Engineer: The target is a DUF1569 domain-containing protein from Saprospiraceae, possibly just one domain of it: MDKKLFLTSKFINLLQPLDPNSNGKWGLMNVHQMVEHLIESFKVANGNVIVNEIITPLEKLEKMQSFIRSEIPFKENTKNALMPDTPAPIINIDYLASLKNLQFEINEMYHFYDVNPNSKLRNPFFGDLDLSLNEALLFKHVTHHCKQFGITIIN

The starting minibinder is: MRRLRRALRRGRGRRELTADPSAEVNQAALDAIIDFMESDDDDADVELARYIFPVLFAASPGAIGYLAQAIRERREERRRR

A model of the two together, with the target as the first chain:
């Protein structure tokens, strides 16, 4: 699958017809809250939110990045035991505004690397990522939530 | 692996996020994850990549930075004499 074409063009179209109040197959987020969560994830991926530290031991980073490069998906039906599962508050005025914001933040990831092709952006768990790794990570993240909400990915 | 999965299941809470994320973090789960990160076990690395870090990155509502900060602060606490 062409990850750039999917992330920048097809994904938002799959989200538009959804009922924003629908629940996922697991977890506590509804569709709108999932879109808000993805906005925050892309802000880290595109450098609009800067993370100063990598907490993963240095000797494990290559293996973490090798997983990102693989076709192995994230594990489904999981919970975050470190913090409450309470969804983050919805910040955008409505679902359409959230979708426009998500589209913007996705495009900002590609714009950053267009302007800075040799740069890497920091992820606290997966290390410093070039475009290929960051794209692959966010594609896994997006497809994980597609499974969570029963969204079929064509192509 | 079983200790981590048991700790993750026990760590469910229903609390509003606060300005102090370390005050709401499940400490037993935090210690289990740190033990996992410090392990030399290849199976632990697979679980970090496929399960633990994706859970922290993808399934958690809220800022990714809060989770990373909580892990970092706890590791520093465990190292102090």
């Amino acid at each position: 699958m062409d990850k750039k074409l999917f992330l920048t063009s097809k994904f938002i179209n799959l989200l538009q017809p959804l009922d924003p109040n629908s629940n996922g197959k697991w977890g506590l987020m509804n569709v709108h809250q999932m879109v808000e969560h993805l906005i925050e994830s892309f802000k880290v991926a595109n450098g609009n939110v800067i993370v100063n530290e990598i907490i993963t031991p240095l000797e494990k980073l290559e293996k973490m990045q090798s997983f990102i490069r693989s076709e192995i998906p994230f594990k489904e039906n999981t919970k975050n035991a470190l913090m409450p599962d309470t969804p983050a508050p919805i910040i955008n005025i409505d679902y359409l505004a959230s979708l426009k914001n998500l589209q913007f933040e996705i495009n900002e990831m590609y714009h950053f690397y267009d302007v800075n092709p040799n740069s890497k952006l920091r992820n606290p768990f997966f290390g410093d990522l070039d475009l290929s790794l960051n794209e692959a990570l966010l594609f896994k993240h997006v497809t994980h939530h597609c499974k969570q909400f029963g969204i079929t990915i064509i192509n | 692996m079983r200790r981590l999965r048991r700790a993750l299941r026990r760590g469910r809470g229903r609390r509003e996020l606060t300005a102090d994320p370390s005050a709401e973090v499940n400490q037993a789960a935090l210690d289990a994850i740190i033990d996992f990160m410090e392990s030399d076990d290849d199976d632990a690395d697979v679980e970090l990549a496929r399960y633990i870090f994706p859970v922290l990155f993808a399934a958690s509502p809220g800022a990714i930075g809060y989770l990373a900060q909580a892990i970092r602060e706890r590791r520093e606490e465990r190292r102090r004499r």

Analyst: Every structure and every judgment of binding here comes from computation, with none measured experimentally.

Engineer: The first round changes the binder's tyrosine 51 to alanine, in helix 3. How does it fare?

Analyst: It ranks worse than the starting design. Tyr51 rests against the target's Lys75 and Thr78, whereas the alanine variant has no reliable predicted placement. The ring may help seat the helix.

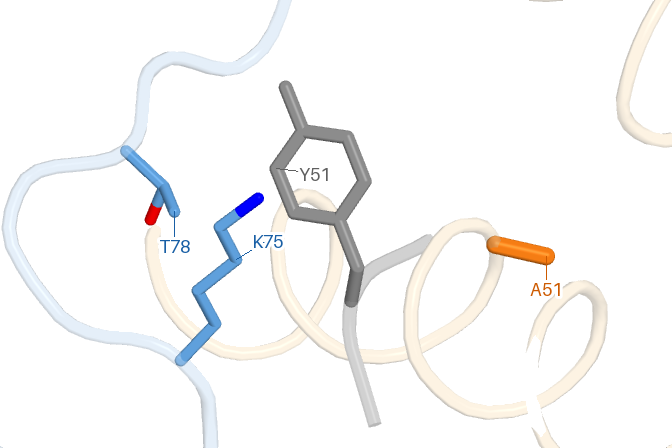
Tyrosine 51 to alanine near Lys75 and Thr78, with the old side chain gray, the new one orange and target residues blue. Throughout, dashed lines are the polar contacts of just the one model drawn; some don't hold up in repeat predictions, and the text doesn't count them.

Engineer: What about its neighbor, arginine 50 to methionine?

Analyst: That comes out behind in the prediction. Arg50 lies against the target's Phe67 and Ile72 and hydrogen-bonds to the backbone of Pro73 and Lys75. Methionine touches only Lys75, and the binder shifts. It has length but lacks arginine's hydrogen-bonding tip, which may matter here.

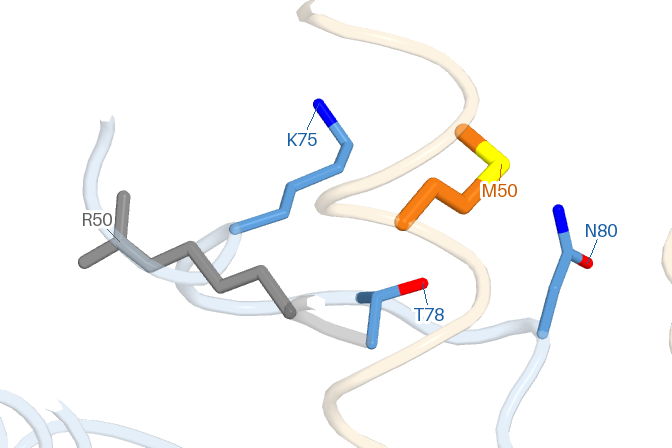
Arginine 50 to methionine, with target Lys75, Thr78 and Asn80.

Engineer: And proline 21 to glutamine, in a binder loop?

Analyst: It ranks worse. Neither residue keeps steady contact with the target, yet the binder moves and its Leu67 leaves the target's Met83. Proline may usefully stiffen the loop, but local contacts don't explain the result.

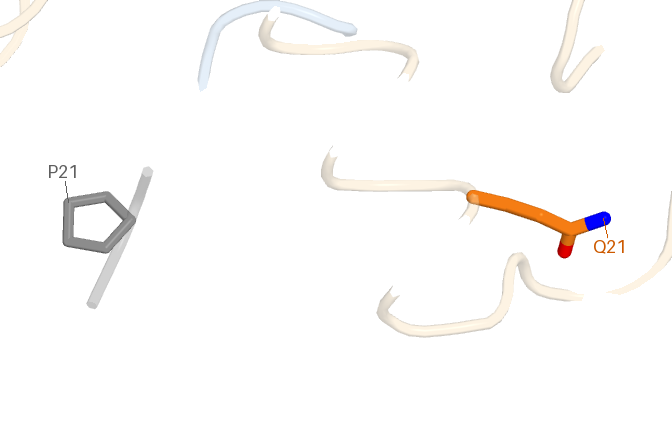
Proline 21 to glutamine, with no target residue close enough to draw.

Engineer: What does arginine 50 to aspartate do?

Analyst: The prediction puts it behind the incumbent, still the starting design. Aspartate touches only the target's Lys75, and the binder's Tyr51 loses its packing as the pose shifts. Both neutral and acidic replacements give up Phe67, Ile72 and Pro73 on the target, suggesting that arginine's reach and hydrogen bonding count together.

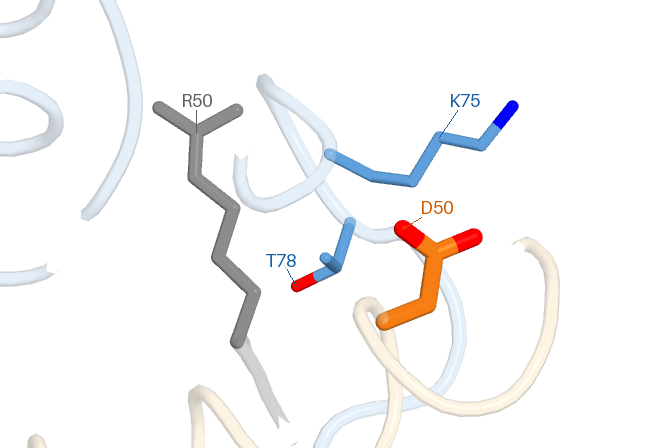
Arginine 50 to aspartate, with target Lys75 and Thr78.

Engineer: In helix 2, how does methionine 37 to leucine compare?

Analyst: It ranks worse. Met37 nestles against the target's Ile55 and Pro57; with leucine, no dependable binding pose emerges. Both are hydrophobic, so methionine's longer, unbranched shape may be what fits.

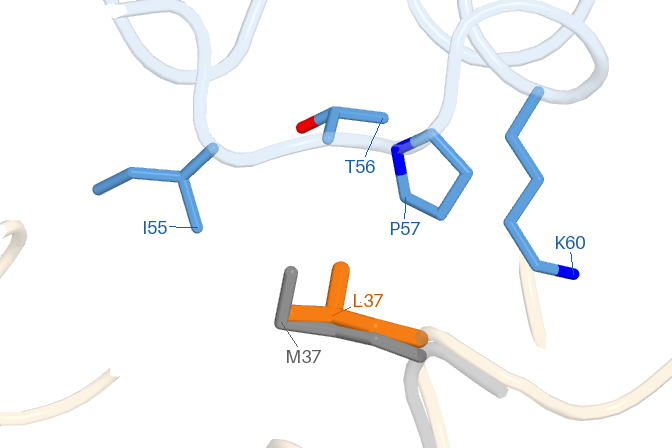
Methionine 37 to leucine, with target Ile55, Thr56, Pro57 and Lys60.

Engineer: What happens with alanine 68 to tyrosine, in helix 4?

Analyst: This mutation comes out behind in the prediction. Ala68 sits against the target's Ile55 and Pro124. Tyrosine keeps Ile55 but trades Pro124 for Glu53, and helix 3 loses packing on the target's Met64 and Phe67. The ring probably needs more room than this spot offers.

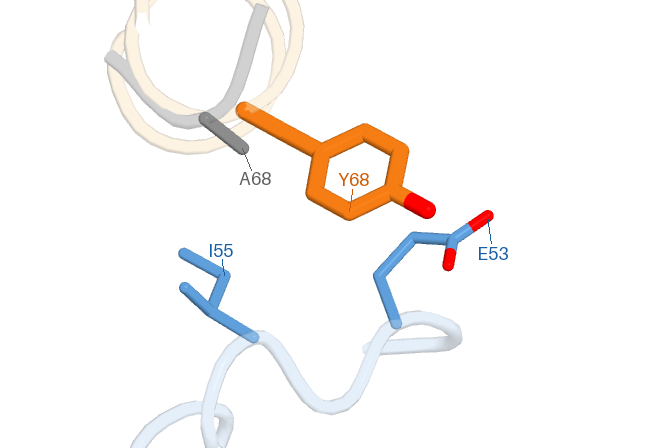
Alanine 68 to tyrosine, with target Glu53 and Ile55.

Engineer: And leucine 56 to phenylalanine, in helix 3?

Analyst: It ranks worse, so the starting design stays. Both side chains touch the target's Leu82 and Phe125, but elsewhere the binder's Leu48 loses Met64 and its Leu67 loses Met83. I infer that the extra bulk disturbs surrounding packing.

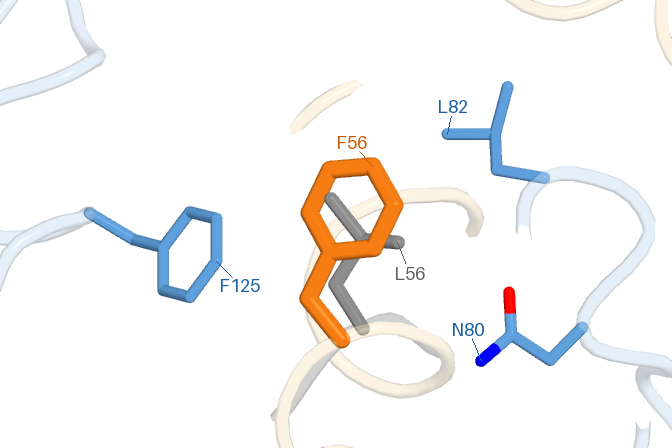
Leucine 56 to phenylalanine, with target Asn80, Leu82 and Phe125.

Engineer: How about proline 54 to glutamine, in the same helix?

Analyst: It comes out far ahead in the prediction and becomes the incumbent. Pro54 touches the target's Phe74. Glutamine keeps that, reaches Ala81 and hydrogen-bonds to the Leu82 backbone. The binder also resettles: Arg14 meets the target's Ile50, and Arg15 forms a salt bridge with Glu40 and a backbone bond with Asn48, while Arg50 loses Phe67. Proline cannot donate a backbone hydrogen bond, so replacing it may let the helix take a better-fitting shape.

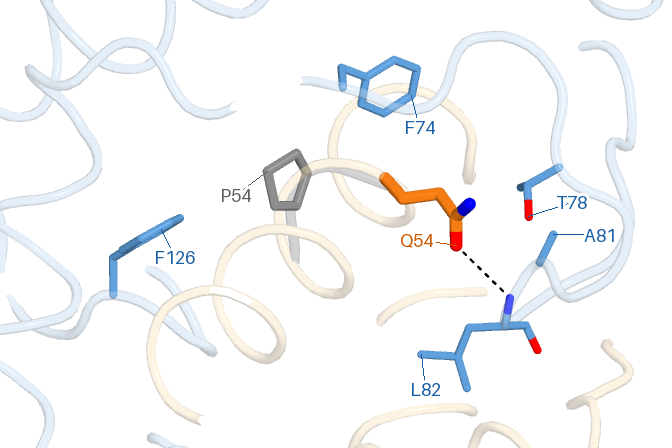
Proline 54 to glutamine, with target Phe74, Thr78, Ala81, Leu82 and Phe126.

Engineer: With Gln54 carried forward, what does isoleucine 52 to leucine do?

Analyst: It ranks about level, so the incumbent stays. Both isomers lie against the target's Phe125 and Phe126. Leucine adds Met64, while the binder's Gln54 loses Ala81 and its bond to Leu82. This aromatic patch seems to accept either shape.

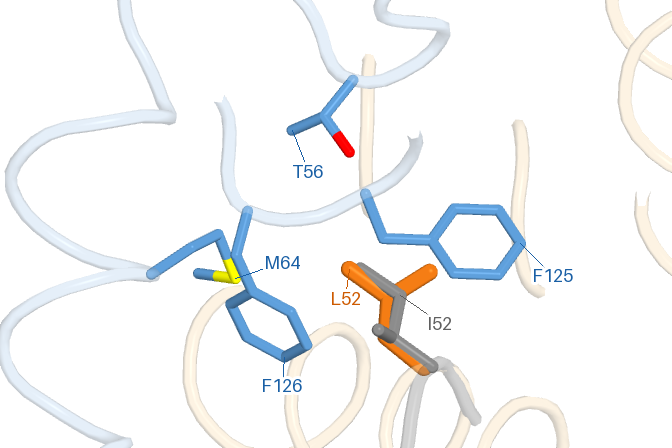
Isoleucine 52 to leucine, with target Thr56, Met64, Phe125 and Phe126.

Engineer: And phenylalanine 53 to methionine?

Analyst: The prediction is roughly a tie, and Phe53 stays. Its ring contacts the target's Phe67, Phe126, Leu137 and Lys140. Methionine gives up Leu137 but adds Ile68 and Phe74, suggesting that hydrophobic bulk matters more here than aromaticity.

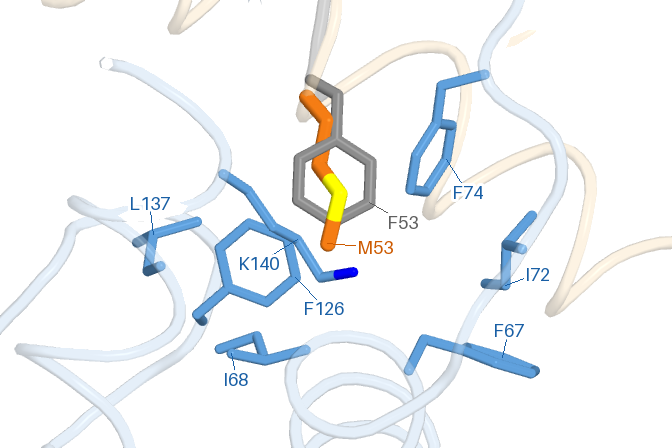
Phenylalanine 53 to methionine, with target Phe67, Ile68, Phe74, Phe126, Leu137 and Lys140.

Engineer: Where does leucine 48 to valine land?

Analyst: Far behind the incumbent in the prediction. Leu48 reaches the target's Met64, whereas the shorter valine makes no lasting contact. The binder's Asp45 also loses its salt bridge to Lys63 and its packing on Met64 and Phe67. Leucine's reach probably anchors this stretch, and valine is less suited to helices too.

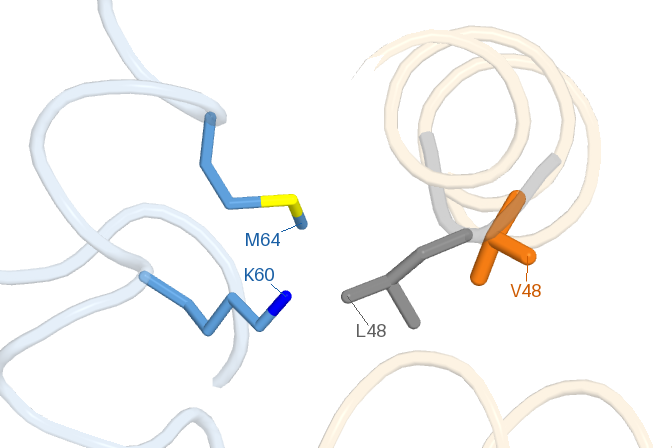
Leucine 48 to valine, with target Lys60 and Met64.

Engineer: What about phenylalanine 57 to glutamine?

Analyst: It ranks far worse. Phe57 fits among the target's Phe74, Lys140, His141 and His144, with its backbone hydrogen-bonded to His37 and His145. Glutamine retains only Phe74 and His144, hydrogen-bonding to the latter. The pose shifts, and the binder's Arg14 and Arg15 lose contacts. A polar amide apparently cannot replace the broad ring in this histidine-lined pocket.

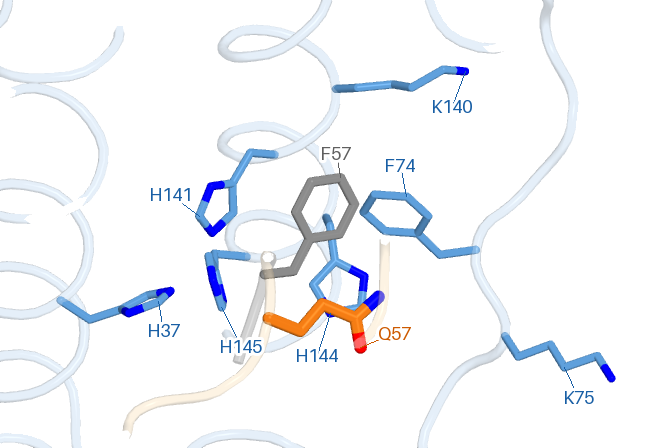
Phenylalanine 57 to glutamine, with target His37, Phe74, Lys140, His141, His144 and His145.

Engineer: At the start of helix 4, how does proline 61 to leucine fare?

Analyst: It ranks better and takes over as the incumbent. Pro61 touches the target's Glu40 and Val44. Leucine keeps both, extends to Val49 and makes a backbone hydrogen bond to Glu40, plausibly through the amide hydrogen that proline lacks. The binder's Leu56 and Ala59 gain backbone bonds to the target's His37. These gains seem to outweigh losing the Arg15 salt bridge and the Gln54 hydrogen bond.

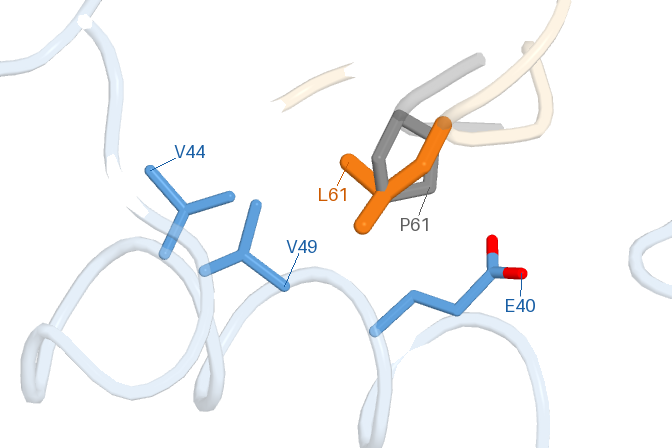
Proline 61 to leucine, with target Glu40, Val44 and Val49.

Engineer: With Gln54 and Leu61 in place, what about serine 60 to aspartate, in the adjoining loop?

Analyst: The prediction places it far behind. Ser60 shares a backbone hydrogen bond with the target's Thr86. Aspartate loses that and only grazes Glu40 and Pro89, while the binder's Ala59 lets go of His37. A negative charge near Glu40 may be repelled, unsettling the loop.

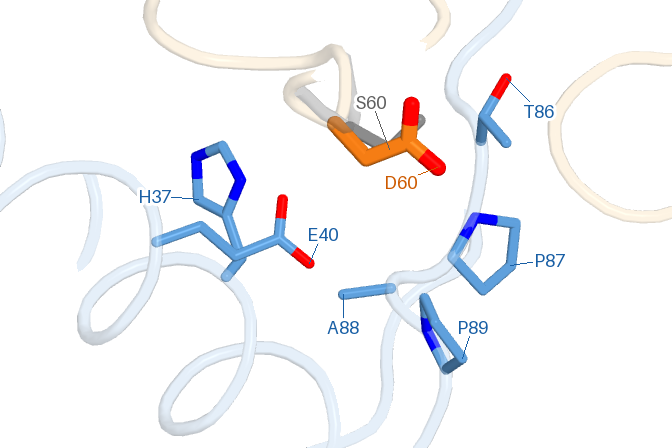
Serine 60 to aspartate, with target His37, Glu40, Thr86 and Pro89.

Engineer: And alanine 29 to glutamate, in helix 2?

Analyst: It ranks about the same and is not kept. Ala29 touches the target's Leu82; glutamate adds Ala81 but finds no charged partner. The binder's Val55 swaps Leu82 for Phe125, so the changes may simply balance.

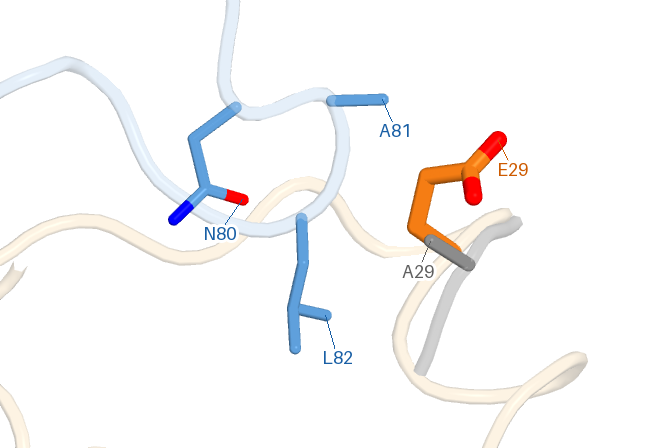
Alanine 29 to glutamate, with target Asn80, Ala81 and Leu82.

Engineer: What does leucine 4 to glutamate do, in helix 1?

Analyst: The prediction is essentially unchanged, and the incumbent stays. Leu4 has no persistent target contact, while glutamate forms a salt bridge with the target's Lys100. Such a pairing, if exposed to water, may add little.

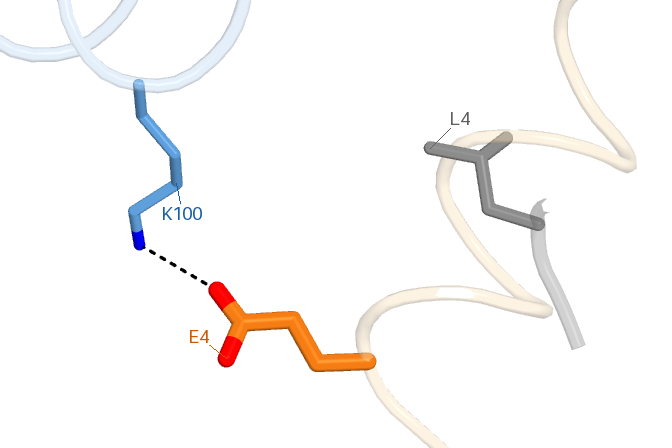
Leucine 4 to glutamate, with target Lys100.

Engineer: Which design is best overall?

Analyst: The one combining proline 54 to glutamine with proline 61 to leucine. It ranks far better than the start, and its interface is predicted with confidence. Its sequence is: MRRLRRALRRGRGRRELTADPSAEVNQAALDAIIDFMESDDDDADVELARYIFQVLFAASLGAIGYLAQAIRERREERRRR

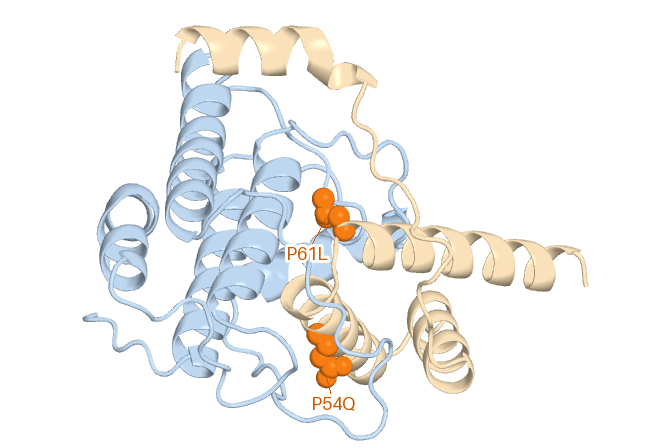
The final complex, with the target pale blue, the binder pale orange and the changed side chains as orange spheres.

Engineer: What does this target want from a binder?

Analyst: The predictions favor a hydrophobic face on helix 3: leucine at 48 reaching the target's Met64, an aromatic ring at 57 among its histidines, and leucine over phenylalanine at 56. Position 52 accepts isoleucine or leucine, and 53 phenylalanine or methionine. Around that face, the binder's Asp42 and Asp45 pair with the target's Lys63, and Asp45 also with Lys60. Met37, Arg50, Tyr51 and a small residue at 68 look worth keeping, though they were only varied in the starting design.

The predictions also favor glutamine at 54 and leucine at 61 over proline. Gln54 has no steady contact in the final model, so its benefit may lie in helix shape, while Leu61 supplies packing and a backbone bond. That is no general rule against proline, since replacing Pro21 ranks worse. Avoid shortening 48, making 57 polar or placing an acid at 60 near the target's Glu40, and expect little predicted gain from glutamate at 4 or 29.